# Antibody substitutions against a putative pterin-4-alpha-carbinolamine dehydratase

The target, a putative pterin-4-alpha-carbinolamine dehydratase from Actinomycetota: MADLIDGGRLAAWTAGRAWAQREGGLEREWTFPDFAAALEFVNAVGGLAEAQGHHPDIHLHDWNRVGLRLRTHSAGGITDHDLELAERVDELQDRPDGAG

The starting antibody Fv, numbered sequentially along each chain: VH: QVQLVQSGAEVKKPGSSVKVSCKASGGIYYSGPISWVRQAPGQGLEWMGGIYPLLGLANYAQKFQGRVTITADESTSTAYMELSSLRSEDTAVYYCARLPETVKDSSDNVILLSNIWGQGTTVTVSS VL: QSALTQPASVSASPGQSITISCTGTSSDIGGYDYVSWYQQHPGKAPKLLIFDVSNRPSGVSHRFSGSKSGNTASLTISGLQAEDEADYYCASYVGSAIWVFGTGTKVTVL

All structures and binding effects here are computed predictions, not experimental results.

## Heavy-chain N115D

Heavy-chain Asn115, in CDR-H3, makes no steady contact with the target. Can giving it a negative charge matter?

The mutant ranks better and becomes the incumbent. Asp115 makes no steady contact either, and heavy-chain Val103 loses touch with target Thr31, so the contacts do not explain the gain.

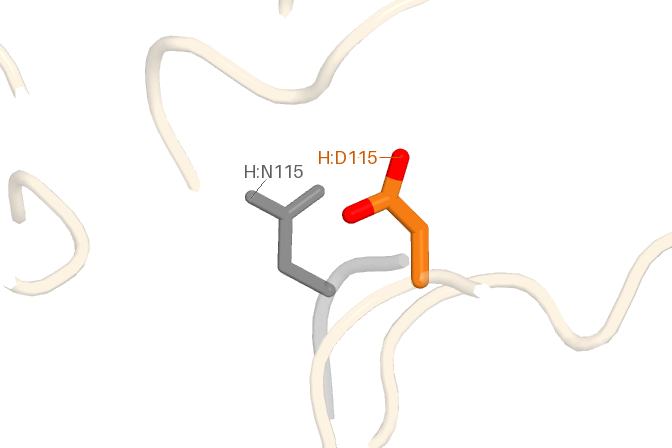
Heavy-chain N115D, with no target residue near enough to draw; close-ups show old side chains in gray, new ones in orange and target residues in blue. The close-ups each come from a single predicted structure, whose polar contacts are dashed; the description keeps to bonds found in a majority of the models.

## Heavy-chain S31T and Y52H

Heavy-chain Ser31 grazes target Leu92 and Arg95, while heavy-chain Tyr52 lies against target Ala36, Ala37 and Glu40 on a helix. What if the serine gains a methyl group and the tyrosine becomes histidine?

The calculation strongly disfavors the pair, and the incumbent stays. The antibody can no longer be placed reliably. A smaller, polar ring may cover the alanines poorly, but this mutant cannot apportion blame.

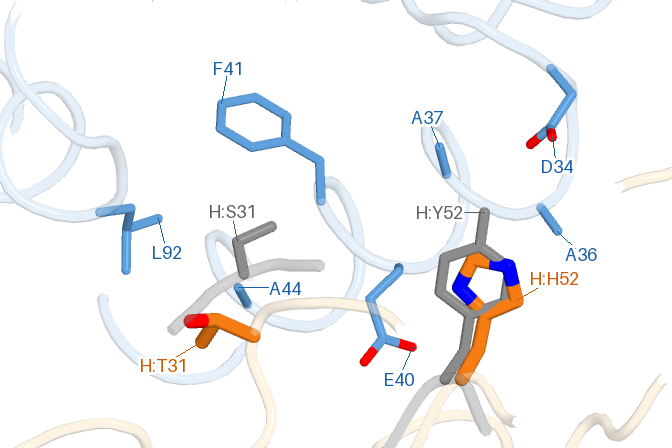
Heavy-chain S31T and Y52H, with target Ala36, Ala37, Glu40 and Leu92.

## Heavy-chain I28S

Heavy-chain Ile28, in CDR-H1, rests against target Arg95. How does a small polar side chain compare?

It ranks about the same and is not kept. Ser28 hydrogen-bonds to target Asp94, and light-chain Tyr93 gains contact with target Pro33. The new contacts may simply offset the lost packing.

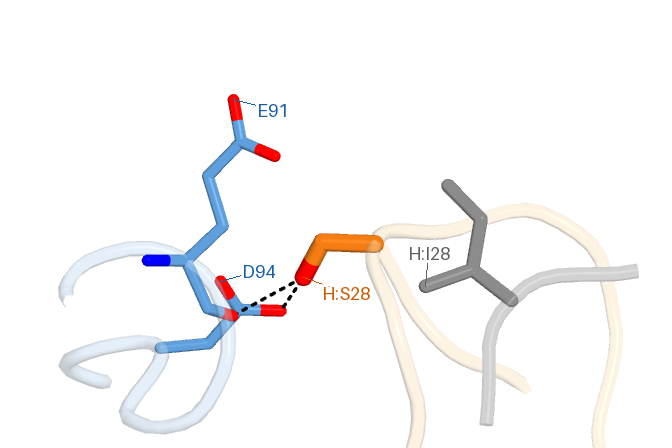
Heavy-chain I28S near target Glu91 and Asp94, with the old binder laid onto the new pose.

## Heavy-chain K104R

Heavy-chain Lys104 forms a backbone-to-backbone hydrogen bond with Thr31, on a target strand. Does it matter which basic residue sits here?

Arginine is predicted to be harmless but no help, so lysine stays. The bond persists, probably because it involves neither side chain.

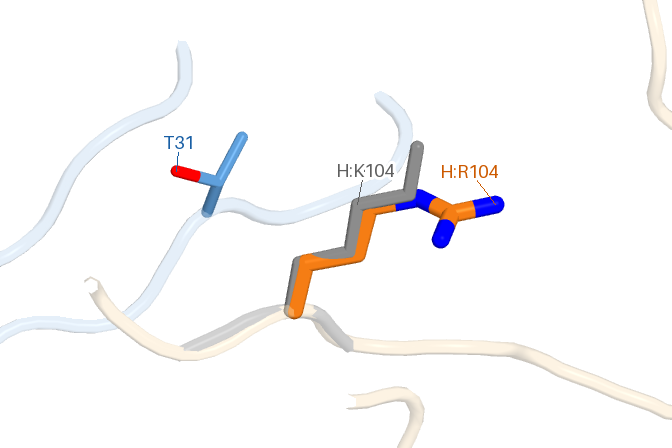
Heavy-chain K104R beside target Thr31.

## Heavy-chain L113Y and light-chain Y93I

Heavy-chain Leu113 leans on target Gln93, and light-chain Tyr93 hydrogen-bonds to target Asp34. What comes of adding one tyrosine and removing the other?

This mutant is inferior by the score and is dropped. The pose shifts. Tyr113 meets target Pro96 and Asp97, bonding to the latter's backbone, while heavy-chain Leu112 and Ser114 reach target Gln93 and Asp94, respectively.

However, light-chain Ile93, lacking a hydroxyl, makes no steady contact, and light-chain Ser96 also loses its backbone bond to target Asp34. Releasing Asp34 plausibly outweighs the gains, though neither substitution is tested alone.

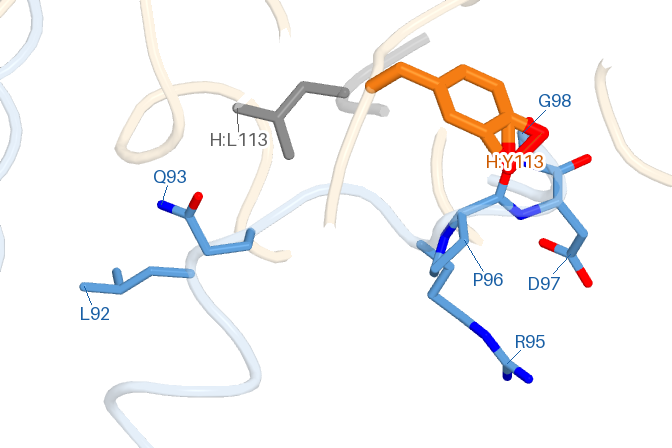
Heavy-chain L113Y, with target Gln93, Pro96 and Asp97.

## Heavy-chain G26K

Heavy-chain Gly26, in CDR-H1, has no steady target contact. Can a long, positive side chain find one on this acidic protein?

The ranking hardly moves, and glycine stays. Lys26 finds no lasting partner, which probably explains the indifference.

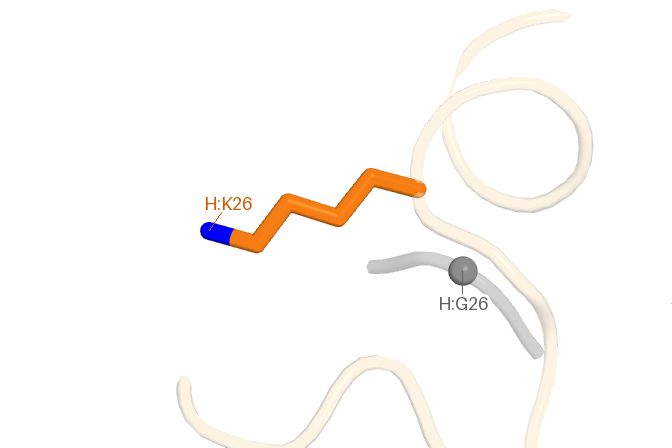
Heavy-chain G26K, with the old binder laid onto the new pose and no target residue in range.

## Heavy-chain Y52I

Heavy-chain Tyr52, in CDR-H2, covers target Ala36, Ala37 and Glu40. Can a branched hydrophobic side chain do the same job?

The substitution is predicted to be severely damaging and is discarded. No dependable pose emerges. Hydrophobicity alone seems insufficient, perhaps because isoleucine lacks a ring's reach and flat face.

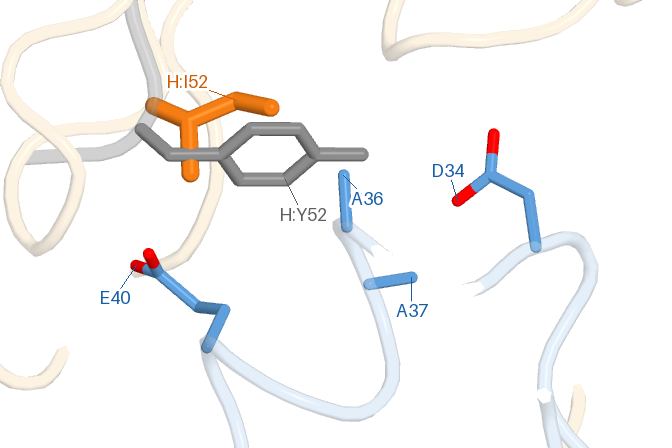
Heavy-chain Y52I, with target Asp34, Ala36, Ala37 and Glu40.

## Heavy-chain Y52F

The same tyrosine, over the same helix patch, now loses only its hydroxyl. What does that do?

The calculation favors this mutant, making it the incumbent. Phe52 still lies against target Ala36, Ala37 and Glu40. The ring probably supplies the fit, and removing the hydroxyl may avoid the cost of shielding a polar group from water.

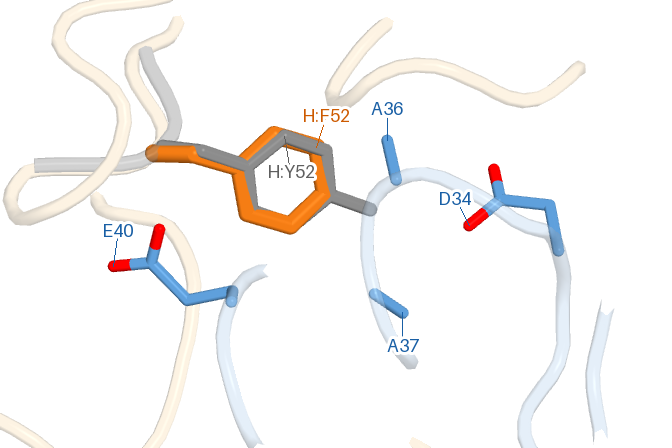
Heavy-chain Y52F, with target Asp34, Ala36, Ala37 and Glu40.

## Heavy-chain I28S and light-chain Y34F

In this incumbent, heavy-chain Ile28 has no steady contact, while light-chain Tyr34 sits against target Pro33. How do serine and phenylalanine fare together?

The pair is predicted to be advantageous, and both substitutions enter the incumbent. Ser28 only brushes target Glu91, and Phe34 stays against Pro33, whose nonpolar ring suits an aromatic partner. I28S alone was neutral, but in an earlier background, so neither substitution can claim the credit.

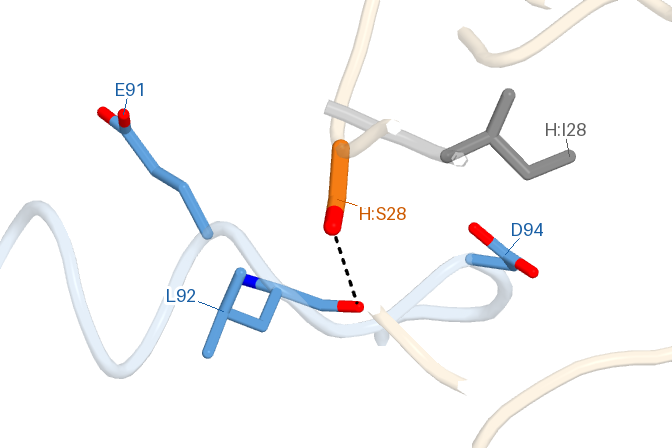
Heavy-chain I28S near target Glu91, Leu92 and Asp94, with the old binder laid onto the new pose.

## Heavy-chain Y29K

Heavy-chain Tyr29, in CDR-H1, has no steady target partner. Is lysine more useful?

It is predicted to be tolerated, without benefit, and is not adopted. Lys29 just skims target Leu92, which offers no complementary charge.

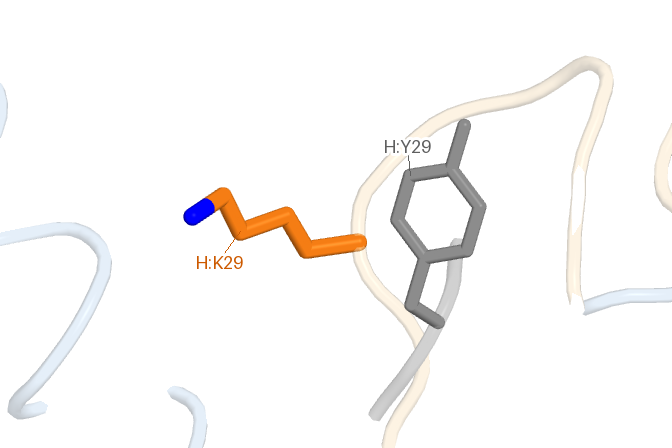
Heavy-chain Y29K, with no target residue near enough to draw.

## Light-chain N55R

Light-chain Asn55, in CDR-L2, makes no lasting contact with the target. What does arginine's extra length and charge bring?

The mutant ranks level with the incumbent, which stays. Arg55 also fails to engage, suggesting that added positive charge does little without a partner.

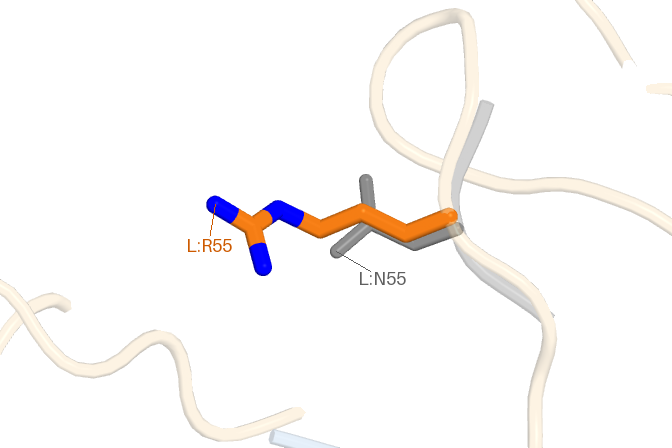
Light-chain N55R, with no target residue in range.

## Heavy-chain I111L

Heavy-chain Ile111, in CDR-H3, lies against Gly98 in the target's C-terminal tail. Does moving the side chain's branch point matter?

The calculation has no clear preference, so isoleucine remains. Leu111 trades that contact for a glancing one with target Arg28, suggesting that no precise fit is required here.

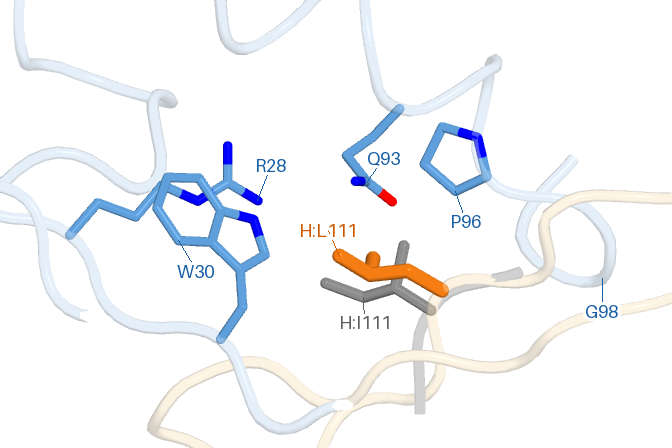
Heavy-chain I111L, with target Arg28, Trp30 and Gly98.

## Heavy-chain F52N

Heavy-chain Phe52 rests on target Ala36, Ala37 and Glu40. Could an amide, able to hydrogen-bond with glutamate, serve instead?

The mutant ranks far worse and is set aside. Its placement on the target is uncertain. Short, polar asparagine probably cannot replace the ring's cover over the alanine methyl groups.

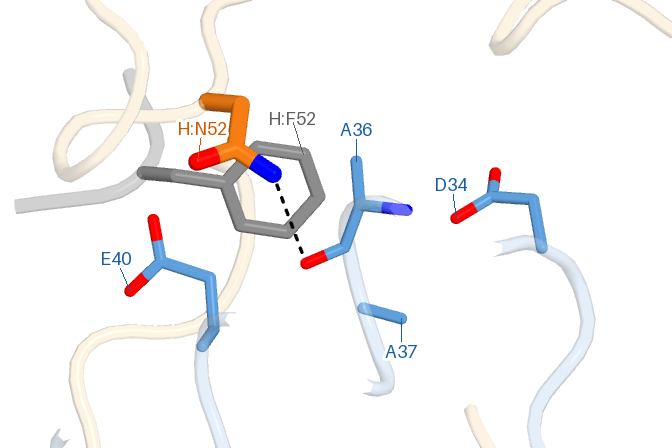
Heavy-chain F52N, with target Asp34, Ala36, Ala37 and Glu40.

## Heavy-chain F52H

Histidine offers a different flat ring in place of heavy-chain Phe52 on that helix patch. How does it fare with no accompanying substitution?

It is predicted to be very harmful, and phenylalanine stays. His52 still touches target Ala36, Ala37 and Glu40. Elsewhere, light-chain Ser96 loses its bond to target Asp34, and heavy-chain Asp115 loses a salt bridge to target Arg95 that the incumbent has by now acquired.

Touching the same residues is evidently not enough. Taken together, the variants suggest that this patch needs the broad, nonpolar six-membered ring shared by tyrosine and phenylalanine.

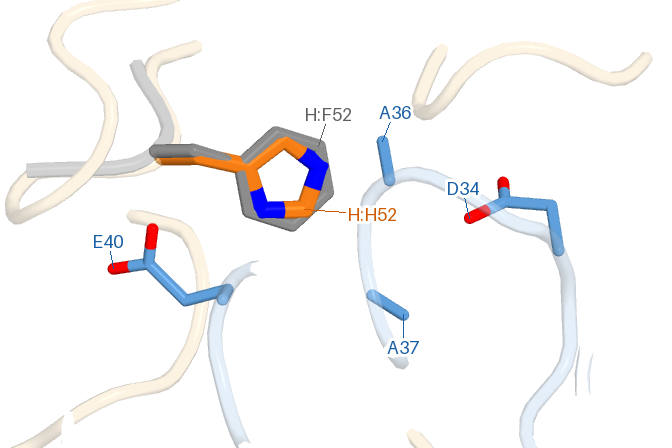
Heavy-chain F52H, with target Asp34, Ala36, Ala37 and Glu40.

## Heavy-chain Y29K and E101F

Heavy-chain Tyr29 has no steady contact, and heavy-chain Glu101 lies against target Pro33. What happens with lysine at the first position and an aromatic ring at the second?

The pair is neither superior nor inferior by the score, and is not kept. Lys29 grazes target Leu92, and Phe101 touches target Pro33 and Ala37. Heavy-chain Tyr30 gains contact with target Phe32 and Phe41 and bonds to the Ala37 backbone.

Meanwhile, heavy-chain Val103 leaves target Trp30, and the bridge from heavy-chain Asp115 to target Arg95 disappears. Gains and losses may cancel.

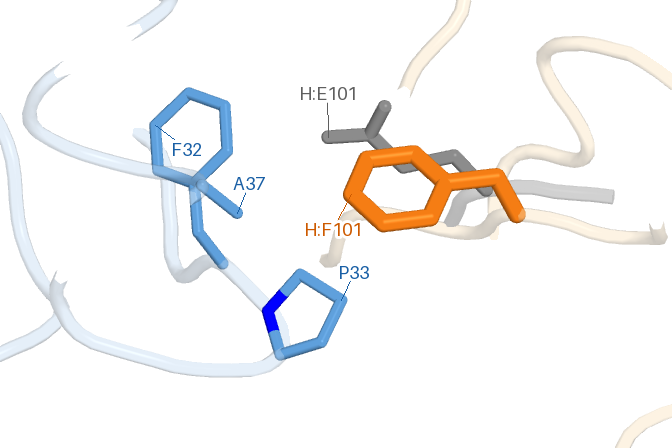
Heavy-chain E101F, with target Phe32, Pro33 and Ala37.

## Heavy-chain P53R

Heavy-chain Pro53, in CDR-H2, lightly touches target Glu40. Will arginine exploit the nearby acid?

The predicted effect is negligible, so proline stays. Arg53 bonds to Glu40 through its backbone, which unlike proline's has an amide hydrogen, but forms no salt bridge. Heavy-chain Asp115 loses its bridge to target Arg95, possibly offsetting the new bond.

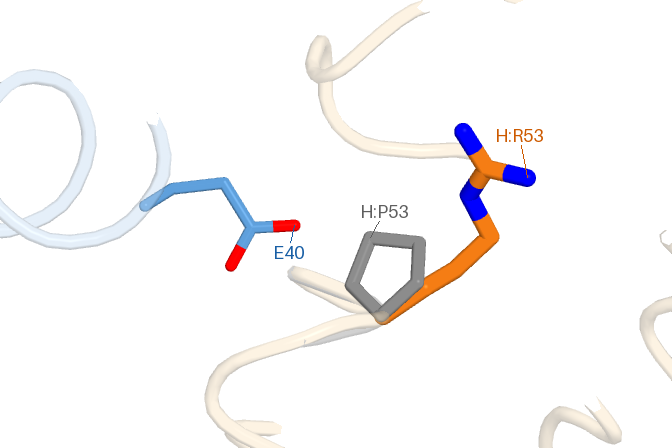
Heavy-chain P53R beside target Glu40.

## Heavy-chain L112G

Heavy-chain Leu112 shares a backbone-to-backbone hydrogen bond with target Gly98. What follows from removing its side chain?

The substitution is predicted to be harmless, with no gain, and is not adopted. Gly112 merely grazes target Gln93, while heavy-chain Ile111 reaches target Trp30. Heavy-chain Glu101, Leu113 and Asp115 lose their respective contacts with target Pro33, Gln93 and Arg95. The contacts do not explain why these losses cost so little.

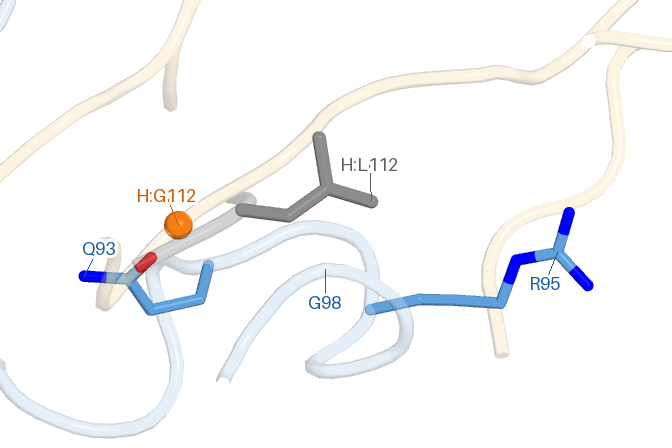
Heavy-chain L112G, with target Gln93, Arg95 and Gly98.

## The overall best design

The best design carries heavy-chain I28S, Y52F and N115D with light-chain Y34F. It ranks far better than the start, and its interface is predicted with confidence.

Its sequence: VH: QVQLVQSGAEVKKPGSSVKVSCKASGGSYYSGPISWVRQAPGQGLEWMGGIFPLLGLANYAQKFQGRVTITADESTSTAYMELSSLRSEDTAVYYCARLPETVKDSSDNVILLSDIWGQGTTVTVSS VL: QSALTQPASVSASPGQSITISCTGTSSDIGGYDFVSWYQQHPGKAPKLLIFDVSNRPSGVSHRFSGSKSGNTASLTISGLQAEDEADYYCASYVGSAIWVFGTGTKVTVL

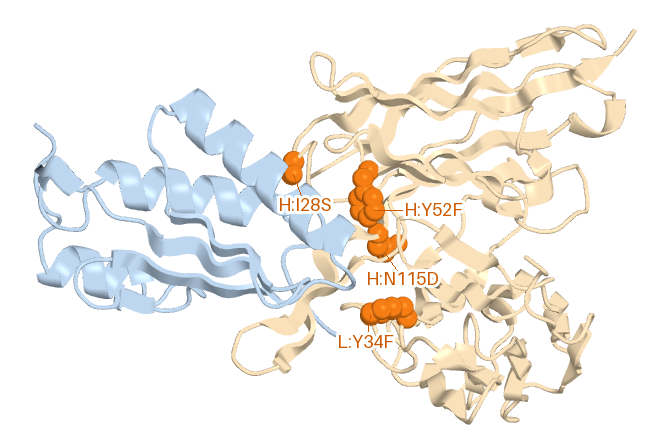
The whole final complex, with the target in pale blue, the binder in pale orange and side chains that differ from the start as orange spheres.

## What this target wants from a binder

Above all, the predictions favor a six-membered aromatic ring at heavy-chain position 52, against target Ala36, Ala37 and Glu40, with phenylalanine ahead of tyrosine. Beside it, heavy-chain Leu54 and Leu55, never varied here, cover more of the helix and bond to Glu40 through their backbones.

At the neighboring target loop, the favored design places light-chain Phe34 against Pro33 and holds Asp34 with hydrogen bonds from light-chain Tyr93 and the Ser96 backbone. Along the target strand, heavy-chain Val103 supplies nonpolar packing, while heavy-chain position 104 bonds to Thr31 with either lysine or arginine.

Toward the target's tail, heavy-chain Arg98 pairs with Asp94, and heavy-chain Asp115 with Arg95. Aspartate is favored over asparagine at 115, although its bridge comes and goes with little apparent cost. Heavy-chain positions 111 and 112 appear forgiving.

The predictions argue against isoleucine, asparagine or histidine at heavy-chain position 52 and, less certainly, against giving up the bonds to target Asp34. They show no reward for adding positive charge that finds no partner.